**One binder, one Clostridia target: a walk through the side chains**

The target is a DUF4351 domain-containing protein from Clostridia, possibly just one domain of it.

Target sequence: MFAIGYKEGKQQGQELVAKTILALKEKMFNGDVPKIMDMMNIPQADRTFYLEEINKLEEKQDKQHKRRQ
Starting binder, a small two-helix protein: LEFEEEEDSRDDDIRKKIQKWIKKKIEEAFDALEKVAKEVAKAQAKNDDGDDKKSKEKEKREAEELQKALKSLARLLQRIQKEYVKFGAEKDIK

Computed backbone of the complex, before any changes:
């Protein structure tokens, strides 16, 4: 029996980090996500995961934007 | 909007308040970063030639302040991640 609450807490923190990186990408640093991750000291092992999460968030925004335009 | 959920558990209410506090802290840190970034952009715009040694040193200090602010945001996020994991693990124990 593994810790479901532990996994949920970890996922919530990871989602917060991904949303923060996306917001920085959209507003600052000319969309340079690797530079943002370097400055935030994101471990290399986690960067692929965050890139995937950011892509998912951007896809949701594009679908909503397309529909409204 | 804040009323539409059934909040029968006090543990759920406390968790929602902590999540709102975390979101507020992140927004405050982001606003501070935005202010520093705007000051850096203004300092760069005032430096027409870039000949003035005072302007170049100010630009360098402003860039260092931006980097420090981003590192502070990263540390805040790390603390918040640990709090999320801690609260989730406490759920499992009980």
């Amino acid at each position: 029996m593994f810790a479901i609450g532990y996994k949920e807490g970890k996922q919530q923190g990871q989602e917060l980090v991904a949303k923060t990186i996306l917001a920085l990408k959209e507003k600052m640093f000319n969309g340079d996500v690797p530079k943002i991750m370097d400055m935030m000291n994101i471990p290399q092992a986690d960067r692929t995961f965050y890139l995937e999460e950011i892509n998912k968030l951007e896809e949701k925004q594009d679908k909503q934007h397309k529909r409204r335009q | 909007l804040e009323f539409e959920e059934e909040e029968d558990s006090r543990d759920d209410d406390i968790r929602k308040k902590i999540q709102k506090w975390i979101k507020k802290k992140i927004e405050e840190a982001f606003d501070a970063l935005e202010k520093v970034a705007k000051e850096v952009a203004k300092a760069q715009a005032k430096n027409d030639d870039g000949d003035d040694k005072k302007s170049k040193e100010k630009e360098k200090r402003e860039a260092e302040e931006l980097q420090k602010a981003l590192k502070s945001l990263a540390r805040l996020l790390q603390r918040i991640q640990k709090e999320y994991v801690k609260f989730g693990a406490e759920k499992d124990i009980k």

Everything here is computed, the structures as well as the outcomes, so take each statement about binding as a prediction from models, not a measurement.

Our first variant is L33Y + A89E. In the starting design, the binder's Leu33, on its first helix, only grazes the target's Leu24 and Met28, while Ala89, late on the second helix, lightly meets Gly5 and Tyr6. Once both swaps are introduced, the predicted interaction weakens drastically: the model no longer settles on a reliable arrangement of the two chains. Perhaps both newcomers are too large and too polar for their places, but the pair can't tell us which matters more. The working design stays as it was.

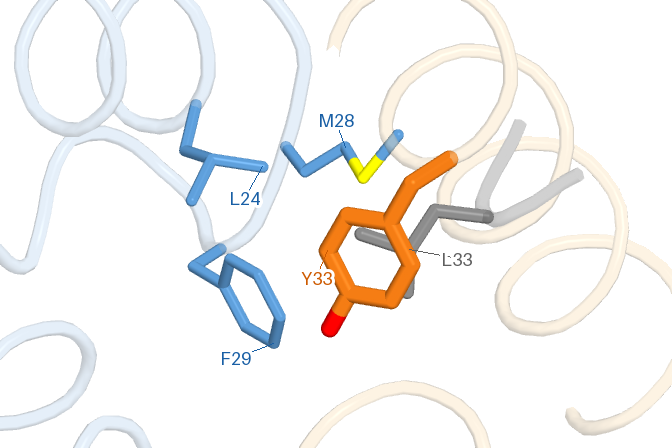
Close-up of L33Y laid onto the earlier design's pose, with the old side chain gray, the new one orange, and the target's Leu24, Met28 and Phe29 blue. These views use one predicted model apiece and draw its polar contacts as dashes; the text goes by what most predictions agree on, which may be fewer bonds.

Next, change Q19I + Q81S. The binder's Gln19 brushes the target's Gln12. Gln81 does more: it lies against Gly13 and Val17 and hydrogen-bonds to Tyr50. The predicted effect on the binder's hold is much looser, again with no dependable pose. Serine is shorter than glutamine, so it may not reach what Gln81 reached, though Q19I came along and could share the blame. We keep the working design.

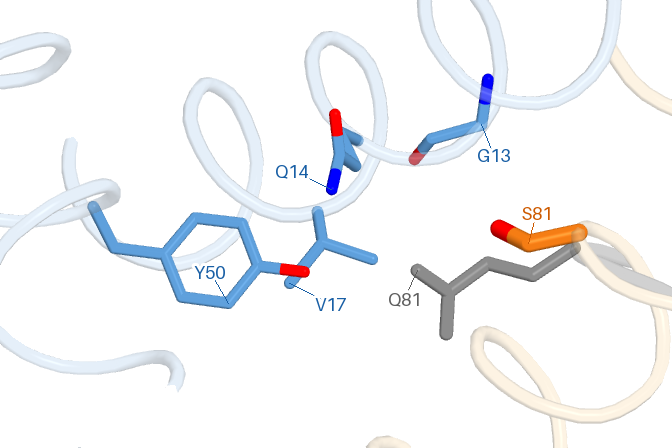
Close-up of Q81S, with the target's Gly13, Gln14, Val17 and Tyr50.

Now L70M + Q81V. The binder's Leu70, in the middle of helix two, sits among the target's Leu24, Phe29, Met39 and Met40, and Gln81 has the contacts we just met. It seems that this variant binds about as strongly as the working design, by prediction. Met70 keeps Leu24, Phe29 and Met39 but not Met40; Val81 keeps only Gly13, without the hydrogen bond. Losing that bond need not be ruinous, then, perhaps because valine still offers a greasy surface. Neither swap is carried forward.

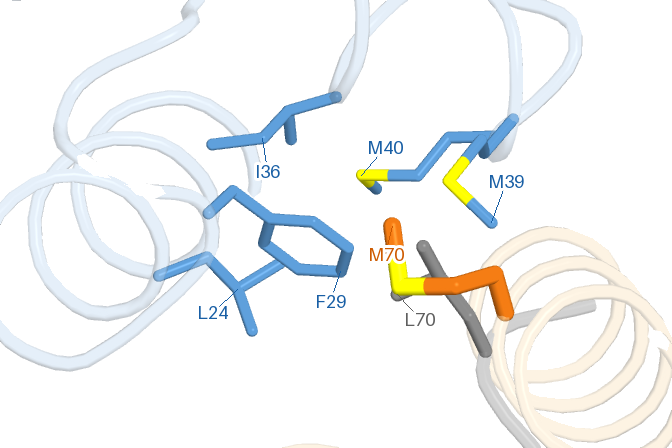
Close-up of L70M, with the target's Leu24, Phe29, Ile36, Met39 and Met40.

The next variant is V40A + L70M. Val40, on the binder's first helix, has no lasting contact with the target, and Leu70 is back at its place among Leu24, Phe29, Met39 and Met40. With these swaps, predicted binding improves. Met70 now touches all four of those residues plus Ile36, while Ala40 still touches nothing on the target. Methionine's long, flexible, greasy side chain plausibly suits this patch, but V40A may contribute too. Both swaps enter the working design.

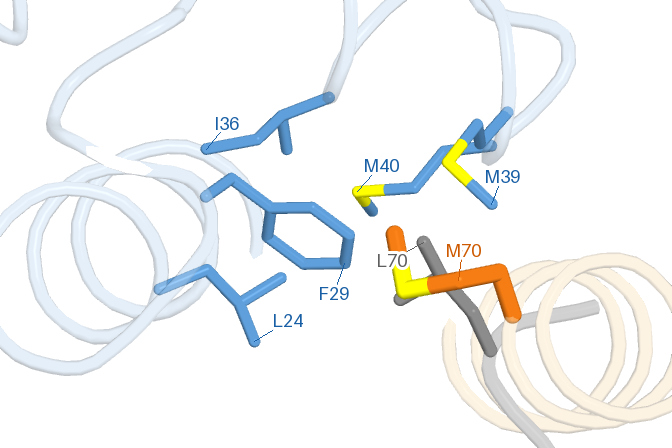
Close-up of L70M, with the target's Leu24, Phe29, Ile36, Met39 and Met40.

On to L33Y + Y84V. The binder's Leu33 now rests against the target's Met28, and Tyr84, on helix two, covers Gly9, Gln12 and Gly13. Judged against the working design, this pair confers greatly diminished predicted binding, and no trustworthy pose survives. Valine has much less surface than tyrosine to lay over that stretch, which may be part of the trouble. L33Y has now appeared in two poor variants, but never alone. The working design stands.

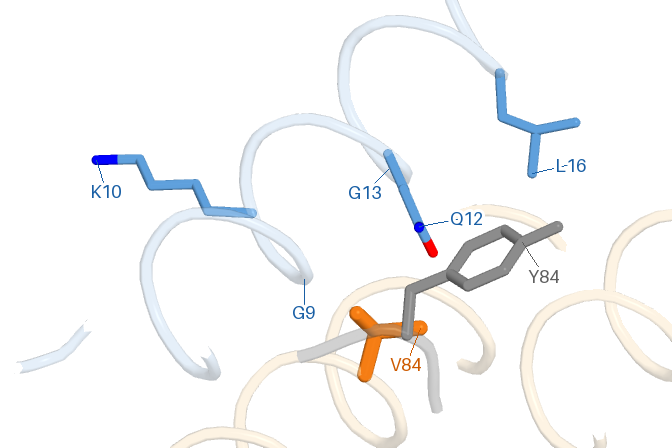
Close-up of Y84V, with the target's Gly9, Lys10, Gln12, Gly13 and Leu16.

Consider L77Q + V85E. Both binder residues are on helix two: Leu77 lies against the target's Leu16 and Thr20, and Val85 against Tyr6 and Lys10. The predictions say this pair strongly disfavors complex formation, with the placement of the chains lost. The likely reason is that polar and charged groups replace greasy ones at the contact surface. Even the nearby positive charge of Lys10 doesn't rescue the variant carrying Glu85. Neither swap is kept.

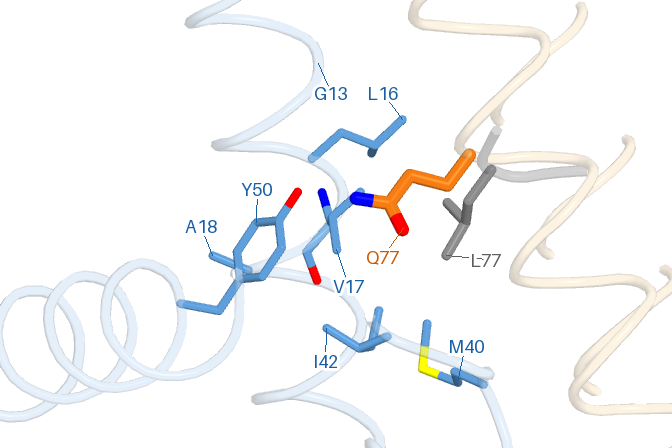
Close-up of L77Q laid onto the earlier design's pose, with the target's Gly13, Leu16, Val17, Ala18, Met40, Ile42 and Tyr50.

Then Y84N + D92E. The binder's Tyr84 covers Gly9, Gln12 and Gly13. Asp92, near the end of helix two, touches Ala3 and Gly5, and its side chain hydrogen-bonds to the target's backbone at Gly5 and Tyr6. Once the two swaps are introduced, the modelled interaction weakens severely and the pose dissolves. Asparagine lacks tyrosine's broad ring, a plausible cost; glutamate keeps the charge but is longer, and we can't separate the two effects. The working design is unchanged.

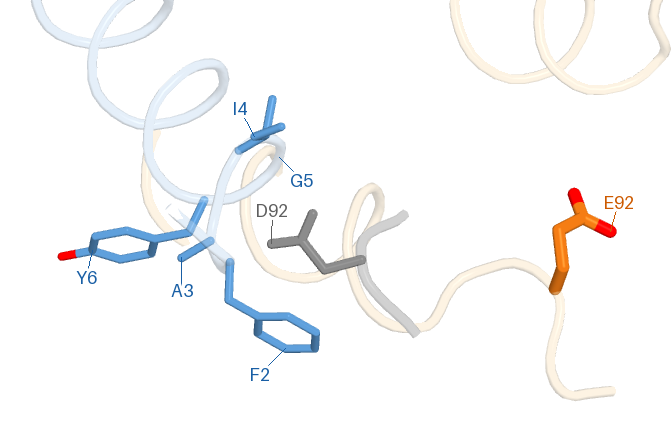
Close-up of D92E laid onto the earlier design's pose, with the target's Phe2, Ala3, Ile4, Gly5 and Tyr6.

Change I80W + Q81Y, two neighbors on helix two. The binder's Ile80 lies against the target's Leu16, and Gln81 touches Gly13 and Val17 while hydrogen-bonding to Tyr50. The predicted hold is far looser, with no confident arrangement to inspect. Two large aromatic rings side by side may simply be too bulky for this close stretch of the interface. The working design stays put.

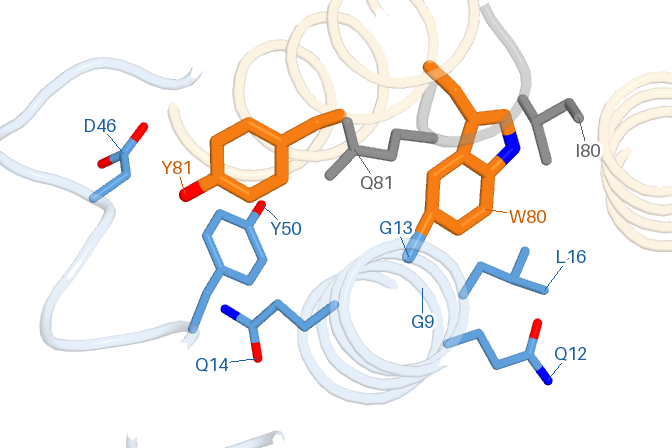
Close-up of Q81Y and I80W, with the target's Gly9, Gln12, Gly13, Gln14, Leu16, Asp46 and Tyr50.

The next variant is Q67D + A89S. Both binder residues are on helix two and make only light contact: Gln67 with the target's Met39, Ala89 with Gly5 and Tyr6. It seems this variant binds about as strongly as the working design, as far as the models can say. Asp67 and Ser89 keep the same slight touches. With so little contact at either place, modest changes probably have little to disturb. The swaps are not carried forward.

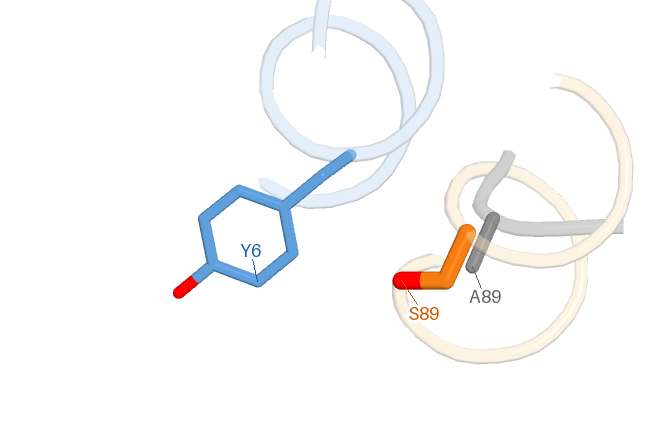
Close-up of A89S, with the target's Tyr6.

Here is Q67R + G88A. Gln67 again grazes the target's Met39, and Gly88, further along the same binder helix, lightly meets Gly5 and Tyr6. With this pair, predicted binding weakens badly, and the pose is no longer reliable. The earlier contacts are too faint to explain so large a drop. One possibility is that there is no room for anything larger than glycine at position 88, but Q67R is not ruled out. We go on with the same working design.

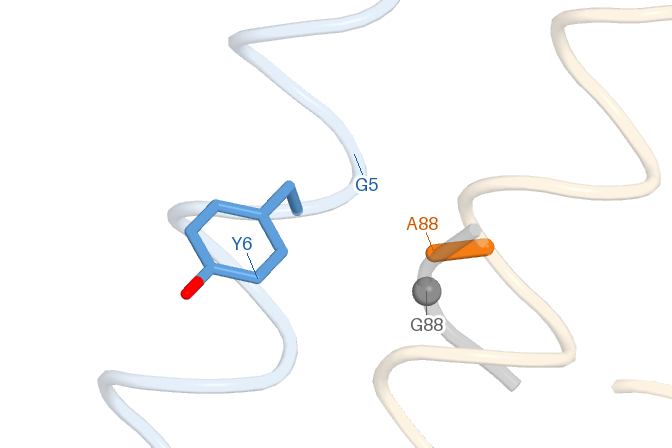
Close-up of G88A, with the target's Gly5 and Tyr6.

Now D92W + K94Q. The binder's Asp92 touches Ala3 and Gly5 and hydrogen-bonds to the target's backbone at Gly5 and Tyr6; Lys94, at the tail, has no steady contact. Judged against the working design, this variant confers diminished predicted binding, though the complex still holds together in the model. Trp92 moves to Met1, Phe2 and Ile4. Its greasy contacts probably don't repay the lost hydrogen bonds. Asp92 and Lys94 remain.

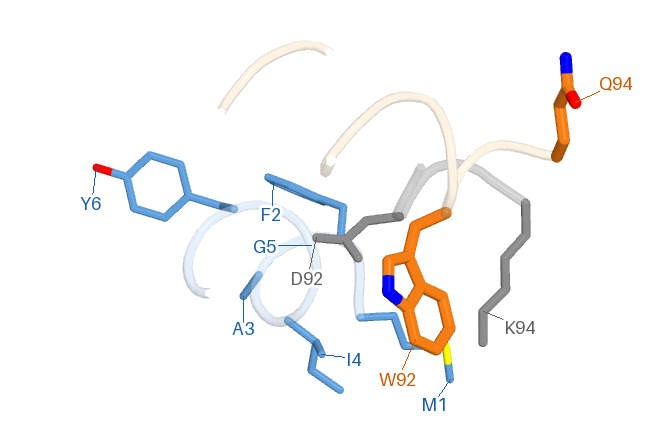
Close-up of D92W and K94Q, with the target's Met1, Phe2, Ala3, Ile4, Gly5 and Tyr6.

Take F30N + G88L. The binder's Phe30, on helix one, lies against the target's Thr20, Ala23 and Leu24, and Gly88 lightly touches Gly5 and Tyr6. This pair likely disfavors complex formation, and by a wide margin in the predictions; the pose is gone. Asparagine is small and polar where a greasy ring was, a likely cost, while leucine adds bulk at 88. Neither effect is isolated, and neither swap is kept.

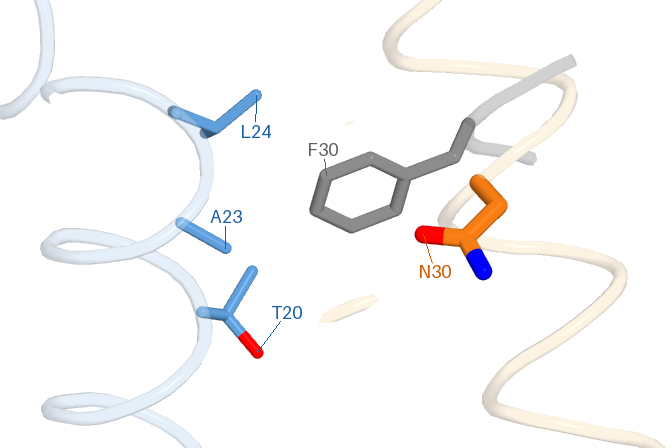
Close-up of F30N laid onto the earlier design's pose, with the target's Thr20, Ala23 and Leu24.

Next comes A37F + A41V. Both alanines are on the binder's first helix, and neither has a steady contact with the target. Once these swaps are introduced, the interaction is predicted to strengthen. Phe37 now lies against Met28 and Phe29, while Val41 still touches nothing on the target. The new aromatic surface against two greasy residues is the likelier source of the gain, though A41V is not excluded. Both join the working design.

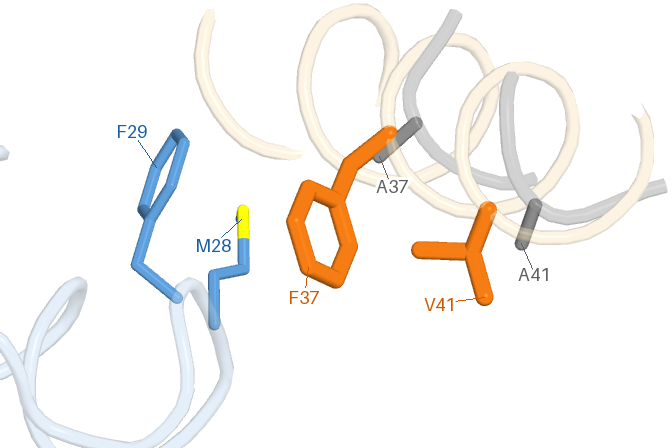
Close-up of A37F and A41V, with the target's Met28 and Phe29.

Change F37M + L73F. The binder's Phe37 rests on Met28 and Phe29, and Leu73, on helix two, on the target's Thr20. The predicted effect is a looser hold, though with a pose still in view. Met37 keeps both its partners, Phe73 adds Leu24 to Thr20, and Gln81 even regains its hydrogen bond to Tyr50, which the working design's model had lost. The contacts, then, don't explain the decline. Phe37 and Leu73 stay.

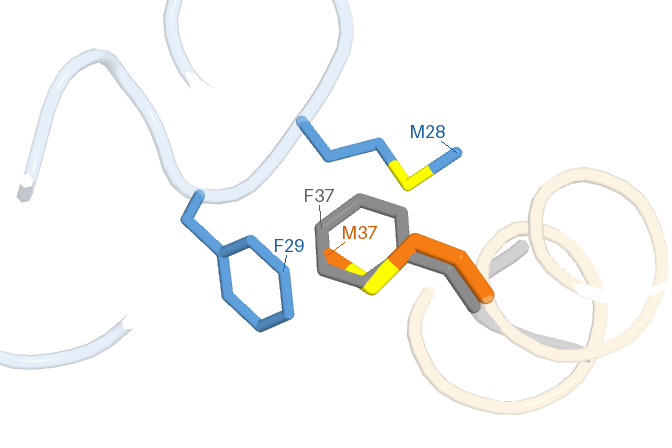
Close-up of F37M, with the target's Met28 and Phe29.

Then F30Y + Y84R. The binder's Phe30 now reaches the target's Ala23, Leu24, Lys27 and Met28, and Tyr84 covers Gly9 and Gln12. It seems this variant binds much less strongly than the working design, by prediction, with no dependable pose. Arginine trades an aromatic ring for a positive charge, which may suit position 84 poorly; what F30Y adds to the damage is unclear. The working design is kept.

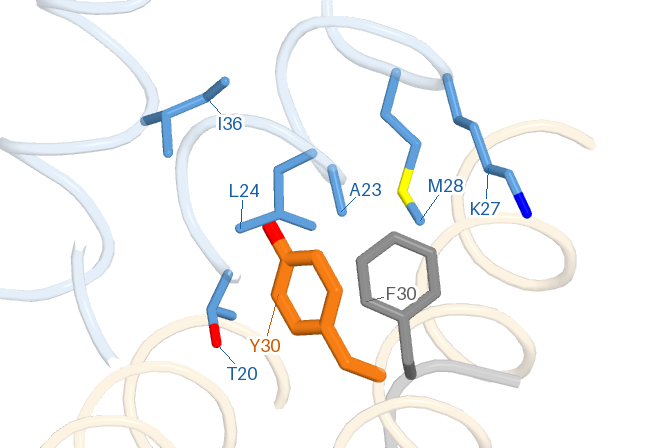
Close-up of F30Y laid onto the earlier design's pose, with the target's Thr20, Ala23, Leu24, Lys27, Met28 and Ile36.

The next variant is I80A + V85I. On the binder's second helix, Ile80 lies against the target's Leu16, and Val85 against Tyr6 and Lys10. With these swaps, predicted binding improves. Ala80 merely skims Leu16, while Ile85 keeps both its partners. Elsewhere, Gln81 hydrogen-bonds to Tyr50 again, and the binder's Leu66 lets go of Met39. Isoleucine's extra greasy surface may help at 85, but the swaps' separate shares are unknown. Both are carried forward.

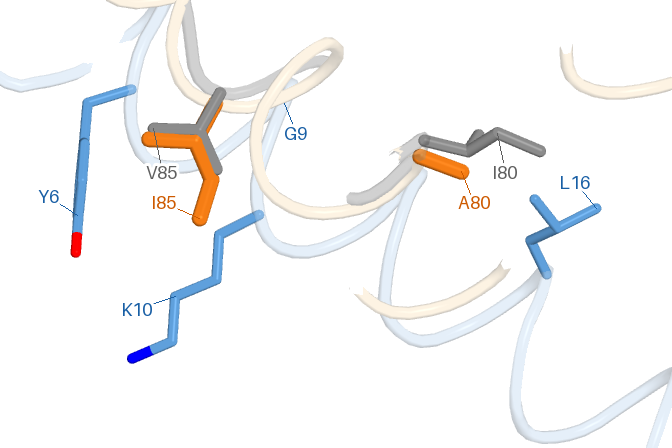
Close-up of V85I and I80A, with the target's Tyr6, Gly9, Lys10 and Leu16.

Now S72K + Q81V. The binder's Ser72 has no steady target contact, and Gln81 touches Gly13 and Val17 and hydrogen-bonds to Tyr50. Judged against the working design, this variant confers no real change in predicted binding. Lys72 still touches nothing on the target, and Val81 keeps Gly13 alone, while Leu66 recovers Met39. As before, valine's greasy surface may partly make up for the lost bond. The working design stays as it is.

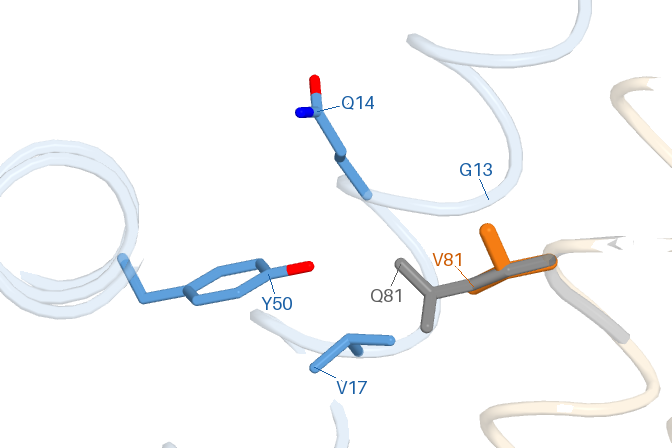
Close-up of Q81V, with the target's Gly13, Gln14, Val17 and Tyr50.

That leaves the I80A + V85I variant as the best overall. It carries V40A, L70M, A37F, A41V, I80A and V85I, and is predicted to bind far better than the starting design.

Final binder: LEFEEEEDSRDDDIRKKIQKWIKKKIEEAFDALEKVFKEAVKAQAKNDDGDDKKSKEKEKREAEELQKAMKSLARLLQRAQKEYIKFGAEKDIK

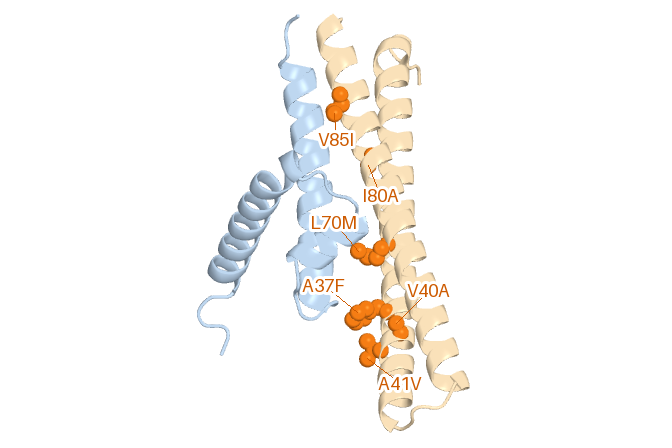
The whole final complex, with the target pale blue, the binder pale orange, and the side chains that differ from the start as orange spheres.

So what does this target want? The predictions favor a greasy face along both binder helices. On helix one, Phe30 and Phe37 cover the stretch from Ala23 to Phe29, with Leu33 beside them at Met28. On helix two, Met70, Leu73 and Leu77 meet Phe29, Met39, Leu24, Leu16 and their neighbors. Keep large greasy side chains here, aromatic at 30 and 37, and be wary of polar replacements.

Further along, a tyrosine at 84 looks valuable: valine, asparagine and arginine each appear in much poorer variants, always with a partner swap. Position 85 favors a branched greasy residue, not a negative charge. Asp92 seems worth keeping for its hydrogen bonds to the target's backbone. Position 81 accepts glutamine or valine, while serine and tyrosine come with steep predicted losses. Avoid bulk at 80, where alanine sits comfortably in the best design, and leave Gly88 alone. Since every variant paired two swaps, treat these as leanings, and test them singly where you can.